Tuning a nanobody against the response regulator DivK

The starting design was a 121-residue nanobody (VHH) that lay against the two-component cell cycle response regulator DivK, using its framework as well as CDR2 and CDR3. Numbering is sequential along each chain, with no antibody scheme.

Target: MRKILVIEDNESNMKLASFLLENAGYLVLKATDAELGIELAIKEQPDLILMDVQLPGVDGLQATRVLKENPLTKQIHIIAMTALVMAGDREKIMDAGCNG

Starting nanobody: QVQLQESGGGLVQPGGSLRLSCAASGRTLSDWLMSWFRQAPGKEREFVAVALPDGGKTFYADSVQGRFTVSRDDAKNTVYLQMNSLKPEDTAVYYCAIFRLVGVLIDGAYWGQGTQVTVSA

Predicted starting complex, target first:
């Protein structure tokens, strides 16, 4: 079963993401902040990371950069949860190393 | 072009009820997810409820489970939110969102302009 790590600090938004992914047949790992997200990415080696780049402050973009610089996690595909992202913000997300 | 129009918001006393509607025009969205989000002042937009296509499941945020019911009428291209037992904490601008997933990616999304719900004595 493919594992997806979701990094999201809002409980309701996490519940939605988890519901949609579990309904699609994925195992969901949950992190409520960037530090836990990085720890779980290293420990659990998920097949994919969904990153909420609209986390308070810059934590989501910084976490993406940390994961892409770490030899243990740099190959893990990171997808930004971008439904609310303006065009300029999409470019910043790609510059931080998100794959989609 | 696709347009979403929310209606049904307003001022209501605690314990009261409101029914929100969101009608989409410009294309058929019967195979898309139809959902509601809300945003209180100073807070991030958060999920409230979603109705999956094809008579699919409904799903709710914990804070509204048992009090709110989402439904859809695909013939009218419309999603509804029945809100019962309203609390002051439900005060927010409510947005409908109609979106399509391909795998884990959002392949398209339409958002309404929002309707205000205020719950106060």
């Amino acid at each position: 079963m493919r594992k997806i790590l979701v990094i999201e600090d809002n409980e309701s938004n996490m519940k939605l993401a988890s519901f949609l992914l579990e309904n699609a047949g994925y195992l969901v790992l949950k992190a409520t902040d960037a530090e836990l997200g990085i720890e779980l990415a290293i420990k659990e080696q998920p097949d994919l990371i969904l990153m909420d780049v609209q986390l308070p402050g810059v934590d989501g973009l910084q976490a993406t950069r940390v994961l892409k610089e770490n030899p243990l996690t740099k190959q893990i595909h990171i997808i930004a949860m971008t439904a609310l992202v303006m065009a300029g913000d999409r470019e910043k997300i790609m510059d931080a190393g998100c794959n989609g | 072009q696709v347009q979403l129009q929310e209606s049904g918001g307003g001022l209501v006393q605690p314990g009261g009820s409101l029914r929100l509607s969101c009608a989409a025009s410009g294309r058929t969205l019967s195979d898309w997810l139809m959902s509601w989000f809300r945003q209180a002042p100073g807070k991030e937009r958060e999920f409230v409820a979603v109705a999956l296509p094809d008579g699919g499941k409904t799903f709710y945020a914990d804070s509204v489970q048992g009090r709110f019911t989402v439904s859809r009428d695909d013939a009218k291209n419309t999603v509804y939110l029945q809100m019962n037992s309203l609390k002051p904490e439900d005060t927010a601008v409510y947005y409908c969102a109609i979106f399509r997933l391909v795998g884990v990616l959002i392949d398209g999304a339409y958002w309404g302009q929002g309707t205000q719900v205020t719950v106060s004595a």

The nanobody's Phe37, Phe47, Leu52, Phe59 and Leu101 covered a target helix bearing Leu16, Phe19 and Leu20, while its Val104, Leu105 and Ile106 reached neighboring hydrophobic residues. Its Asp62 formed a salt bridge with target Lys15. Nothing here was made or tested, so all structures and binding outcomes are computed predictions.

The first step was L33F/A109L. Leu33 in CDR1 only grazed target Leu20, and Ala109 in CDR3 had no stable partner. The model suggested that the pair raised affinity, and it became the running best. Phe33 settled against Leu20 and Leu109 against target Leu84 and Val85, while the pose shifted and residues 104 to 106 gave up some contacts. Covering more hydrophobic surface probably helped, though the credit could not be divided.

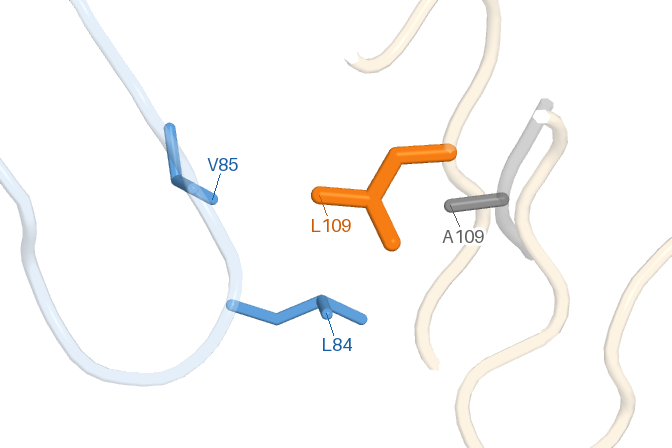
A109L beside target Leu84 and Val85, with the old side chain gray, the new one orange and target residues blue. In every panel, a dashed line is a polar contact in that particular model; the text follows the consensus of the predictions, so the two can differ.

Next came F99W/G103P in CDR3, where Phe99 rested on target Leu84 and Gly103 made no lasting contact. Introduced into this binder, the pair was a large predicted setback and was dropped. The model could not place the nanobody reliably. Tryptophan may have been too bulky, or proline may have forbidden a backbone shape that glycine allowed.

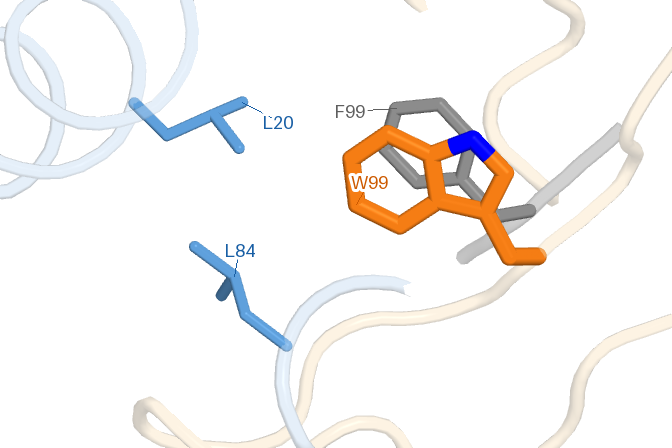
F99W with target Leu20 and Leu84.

L52G/I106L changed a CDR2 leucine lying on target Phe19 and a CDR3 isoleucine lying on target Leu84. This variant underperformed the running best in predicted binding and was set aside. No dependable binding geometry emerged. Glycine removed the side chain covering Phe19, a plausible cost, but the altered branching at 106 could also have mattered.

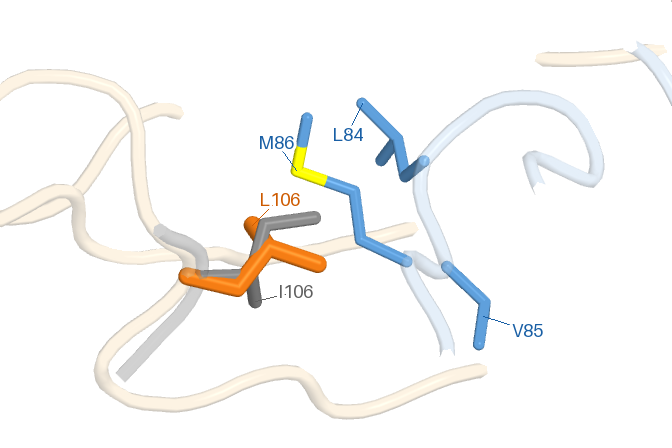
I106L near target Leu84, Val85 and Met86.

F59V/L101M replaced Phe59 in CDR2, which touched target Lys15 and Phe19, and Leu101 in CDR3, which touched target Leu20. The computed call was favorable, and both substitutions were kept. Val59 retained only Phe19, and Met101 stayed on Leu20. The nanobody's Lys57 gained contact with Phe19 and its Val104 with target Ile4 and Leu48, while its Asp62 lost some packing against Lys15. A smaller residue and a more flexible one may together have let the surfaces settle closer.

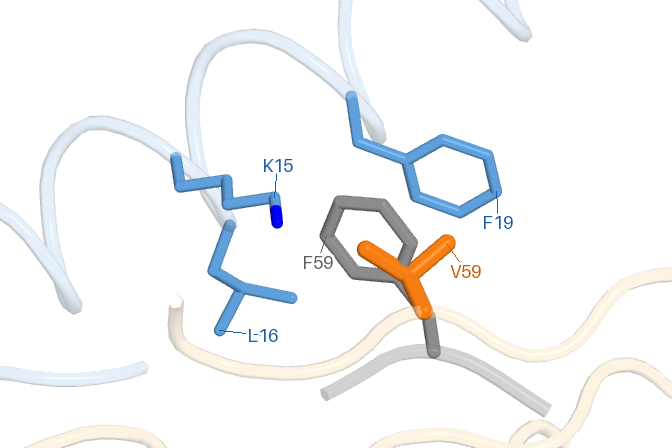
F59V with target Lys15, Leu16 and Phe19.

In S35Y/G103R, Ser35 in CDR1 had been skimming target Leu84, and Gly103 target Ala24 and Tyr26. Predicted affinity was severely compromised, so neither substitution stayed. The model found no convincing complex. Both positions went from tiny to large right beside the target, so crowding is a reasonable guess.

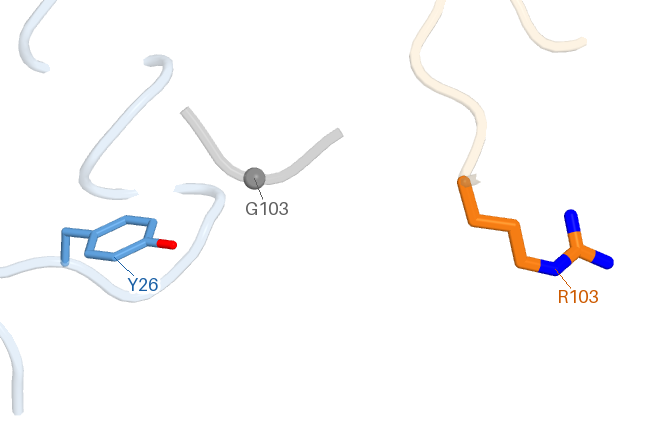
G103R near target Tyr26, with the variant laid onto the earlier design's pose.

K57T was tried alone, at a CDR2 lysine leaning on target Phe19. It left the nanobody an about equally good binder in the prediction, and was not adopted at this step. The shorter threonine only brushed Phe19, suggesting that the lysine's contact had been worth little.

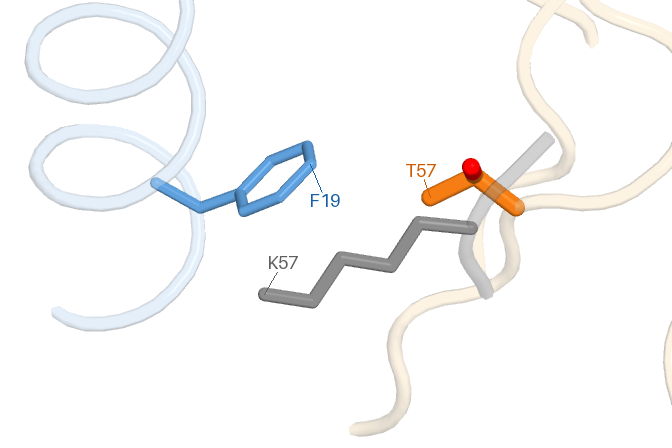
K57T beside target Phe19.

L105W changed a CDR3 leucine in light contact with target Ile79, Met86 and Ile93. The model suggested that affinity stayed roughly where it was, and leucine remained. Trp105 lay against target Ile79, Ala87 and Arg90, but the nanobody's Val104 lost target Ile4. There seemed to be room for a large ring, with its gains perhaps offset next door.

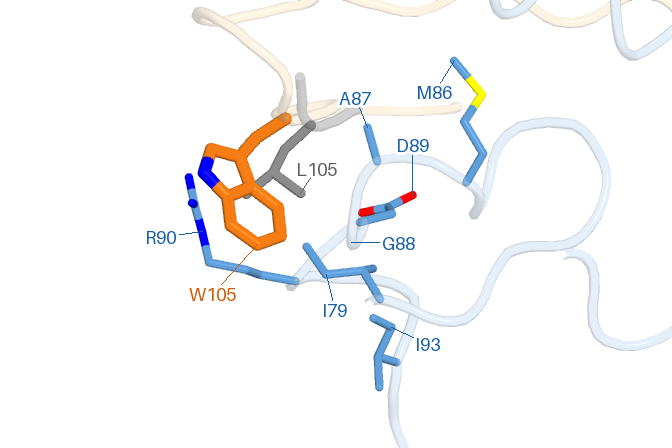
L105W among target residues including Ile79, Met86, Ala87, Arg90 and Ile93.

K57L/F99P altered Lys57, on target Phe19, and Phe99, which by now spanned target Leu20 and Leu84. The pair was a major setback for predicted binding and was discarded. The nanobody's placement became uncertain. Since position 57 had tolerated threonine, suspicion fell mainly on Pro99, which removed the bridging ring and restricted the backbone.

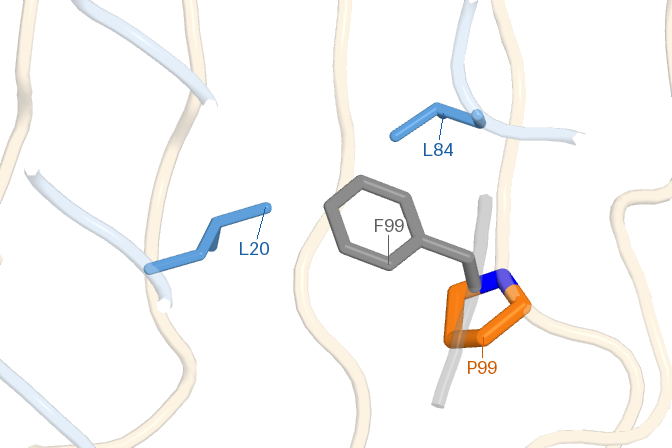
F99P with target Leu20 and Leu84, the variant laid onto the earlier design's pose.

F99V/I106L changed that same phenylalanine along with Ile106, its neighbor on target Leu84. This design fell far short of the running best in modelled binding and went no further. Again there was no trustworthy pose. Valine was probably too short to span the two target leucines, though Leu106 may have contributed.

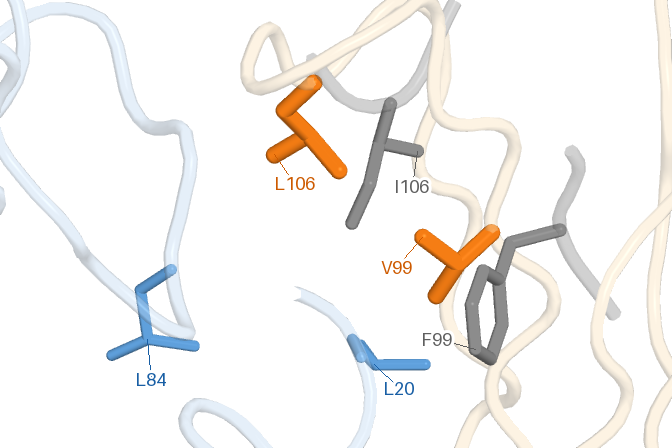
F99V/I106L with target Leu20 and Leu84.

V59F/L105R replaced Val59, on target Phe19, and Leu105, at the fringe of target Ile79, Met86 and Ile93. The predicted verdict was strongly unfavorable, and the pair was rejected. Phe59 regained target Lys15, as did the nanobody's Asp62, but Arg105 found no consistent partner and Val104 lost target Ile4. A charge probably suited this largely hydrophobic spot poorly, although restoring Phe59 may also have undone an earlier gain.

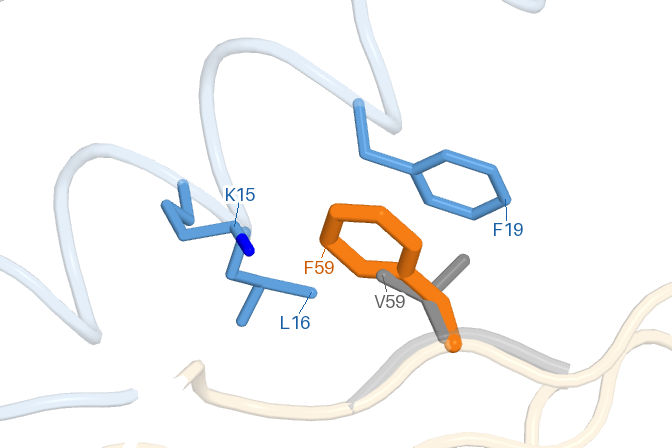
V59F with target Lys15, Leu16 and Phe19, the old binder laid onto the new pose.

The next step was F99I alone, at the ring between target Leu20 and Leu84. Computed affinity was heavily compromised, and Phe99 stayed. Ile99 held no persistent contact with the target. This isolated the position and showed that hydrophobicity was not enough. Together with the tryptophan, proline and valine variants, it suggested a need for phenylalanine's particular reach and flat shape.

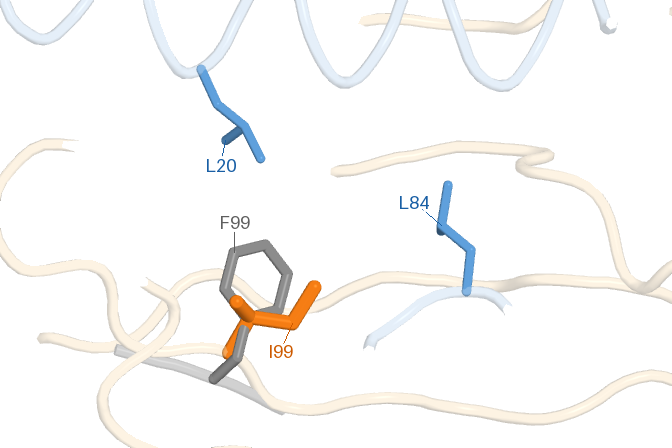
F99I with target Leu20 and Leu84.

F33S removed the CDR1 ring resting on target Leu20. The resulting binder was predicted to be about as good, and the running best kept Phe33. Ser33 no longer engaged the target, so that contact appeared dispensable, perhaps because the nanobody's Phe99 and Met101 also covered Leu20. This hinted that A109L had mattered more in the first step.

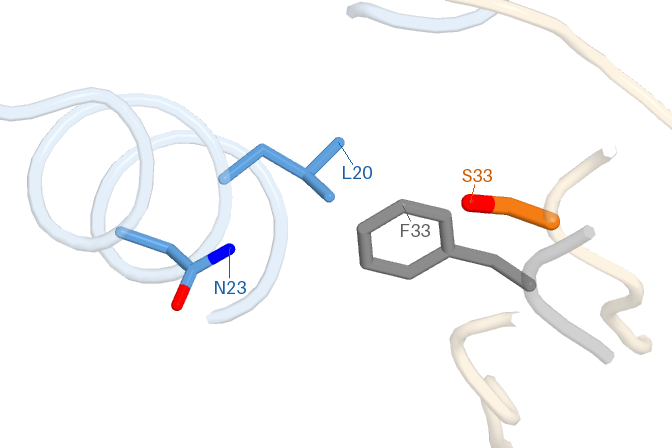
F33S near target Leu20 and Asn23.

S35L/V104T changed Ser35, just reaching target Leu84, and Val104, nestled among target Ile4, Leu21, Tyr26 and Leu48. The model suggested much lower affinity, and the pair was abandoned. It could not settle on a bound arrangement. Threonine would put a hydroxyl into a greasy pocket, and leucine might crowd position 35, so either could have been responsible.

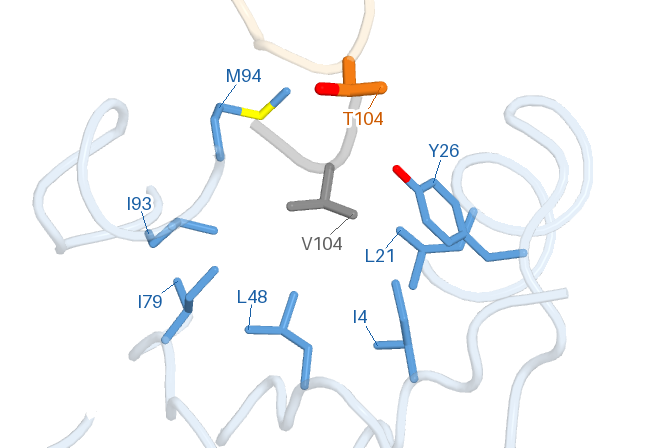
V104T near target Ile4, Leu21, Tyr26 and Leu48, with the variant laid onto the earlier design's pose.

V104P changed only the valine in that pocket. It was a predicted improvement for binding and became the running best. Pro104 kept target Ile4, Tyr26 and Leu48 but lost Leu21, so additional contacts did not explain the gain. Proline may have stiffened CDR3 in a suitable shape while keeping the pocket's occupant nonpolar.

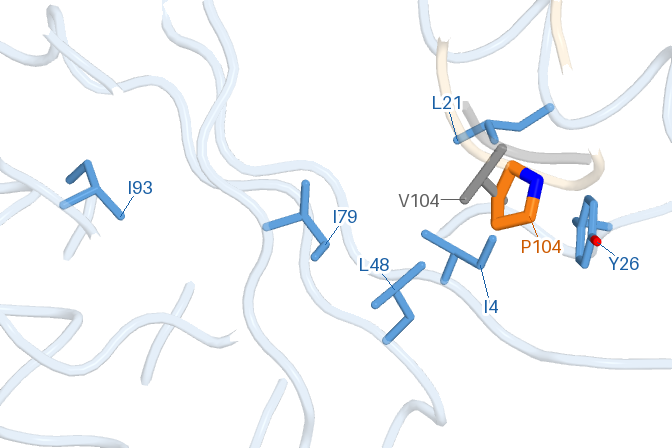
V104P among target residues including Ile4, Leu21, Tyr26 and Leu48.

K57T/L109V replaced Lys57, now only grazing target Phe19, and Leu109, on target Leu84. This variant outperformed the running best in predicted binding, and both substitutions were carried forward. Thr57 and Val109 kept the same partners, so the contacts offered no explanation. K57T had been neutral in an earlier background, which pointed tentatively to a better fit of the compact valine.

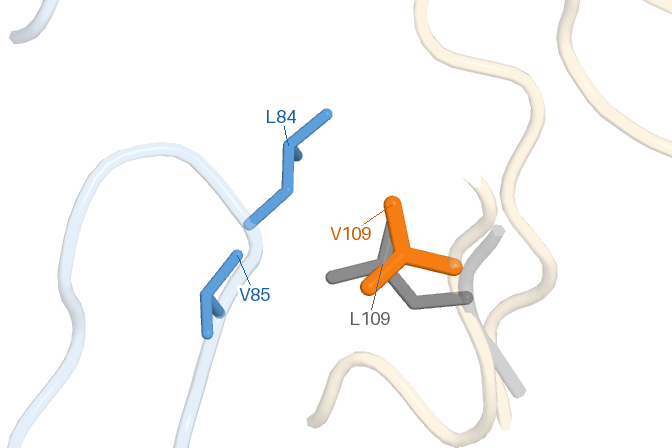
L109V beside target Leu84 and Val85.

I106M/V109T altered two CDR3 residues that both lay against target Leu84. The computed call was unfavorable, and neither was retained. Met106 moved to target Leu20 and Ala83, Thr109 merely brushed Ala83, and the nanobody's Phe37 lost Ala83. With both substituted residues off Leu84, poorer coverage of that leucine was the likely cost.

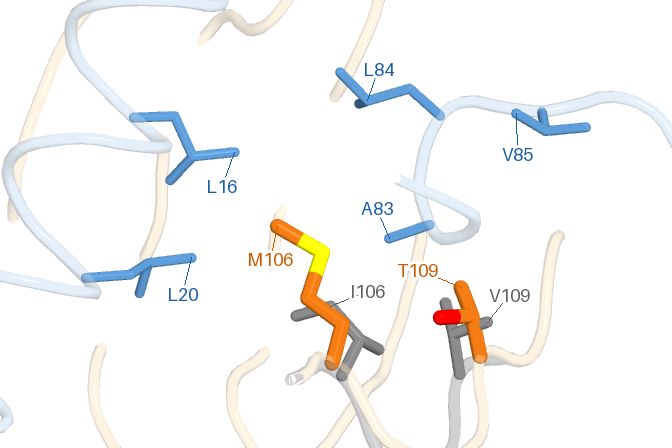
I106M/V109T with target Leu16, Leu20, Ala83, Leu84 and Val85.

V59M/M101Y changed Val59, on target Phe19, and Met101, on target Leu20. Predicted affinity was compromised, and the running best stood. Met59 spread across target Lys15, Leu16 and Phe19, while Tyr101 touched target Leu20 and Ala24 and hydrogen-bonded to the Leu20 backbone. The nanobody's Val50, however, lost Leu16. Despite their new contacts, the larger side chains may have disturbed the fit along the helix.

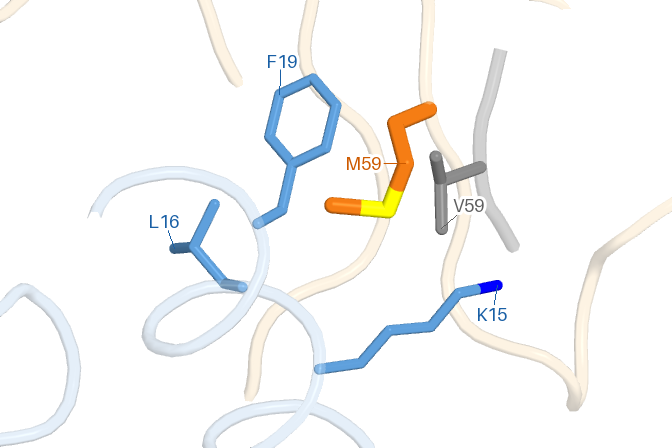
V59M with target Lys15, Leu16 and Phe19.

The best design overall carried L33F/K57T/F59V/L101M/V104P/A109V. It was predicted to bind far better than the start, with a confidently modelled interface.

Final nanobody: QVQLQESGGGLVQPGGSLRLSCAASGRTLSDWFMSWFRQAPGKEREFVAVALPDGGTTVYADSVQGRFTVSRDDAKNTVYLQMNSLKPEDTAVYYCAIFRMVGPLIDGVYWGQGTQVTVSA

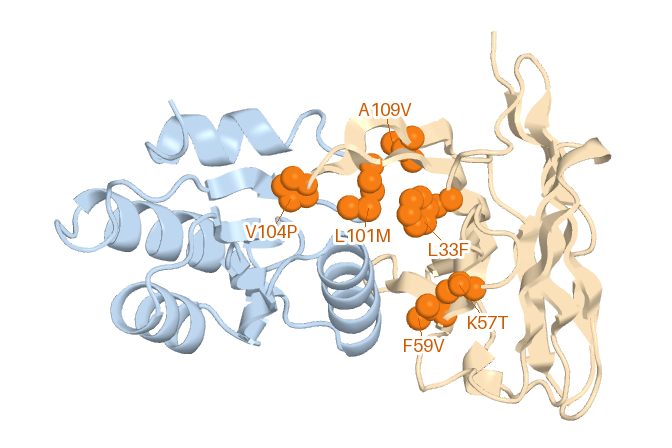
The final complex, with the target pale blue, the nanobody pale orange and side chains differing from the start as orange spheres.

For this target, the predictions favored closely fitted hydrophobic side chains. The clearest preference was for the nanobody's Phe99 between target Leu20 and Leu84, with Ile106, Val109 and Trp111 also surrounding Leu84. Proline at 104 suited the pocket formed by target Ile4, Tyr26 and Leu48. Along the target helix, the favored design used Phe37, Phe47 and Val50 on Leu16, Leu52 and Val59 on Phe19, and Met101 on Leu20. Its hydrogen bonds to target Asn10 and Asn13 and its salt bridge to Lys15 came from framework residues that were never varied.

Nanobody positions 33 and 57 tolerated small polar residues, and 105 accepted leucine or tryptophan. The predictions argued most firmly against replacing Phe99. On weaker evidence from paired substitutions, they also disfavored enlarging Ser35, Gly103 or Val59, stripping Leu52, replacing Ile106, and putting polar or charged groups at 104, 105 or 109. Extra contacts alone were no guarantee of better predicted binding.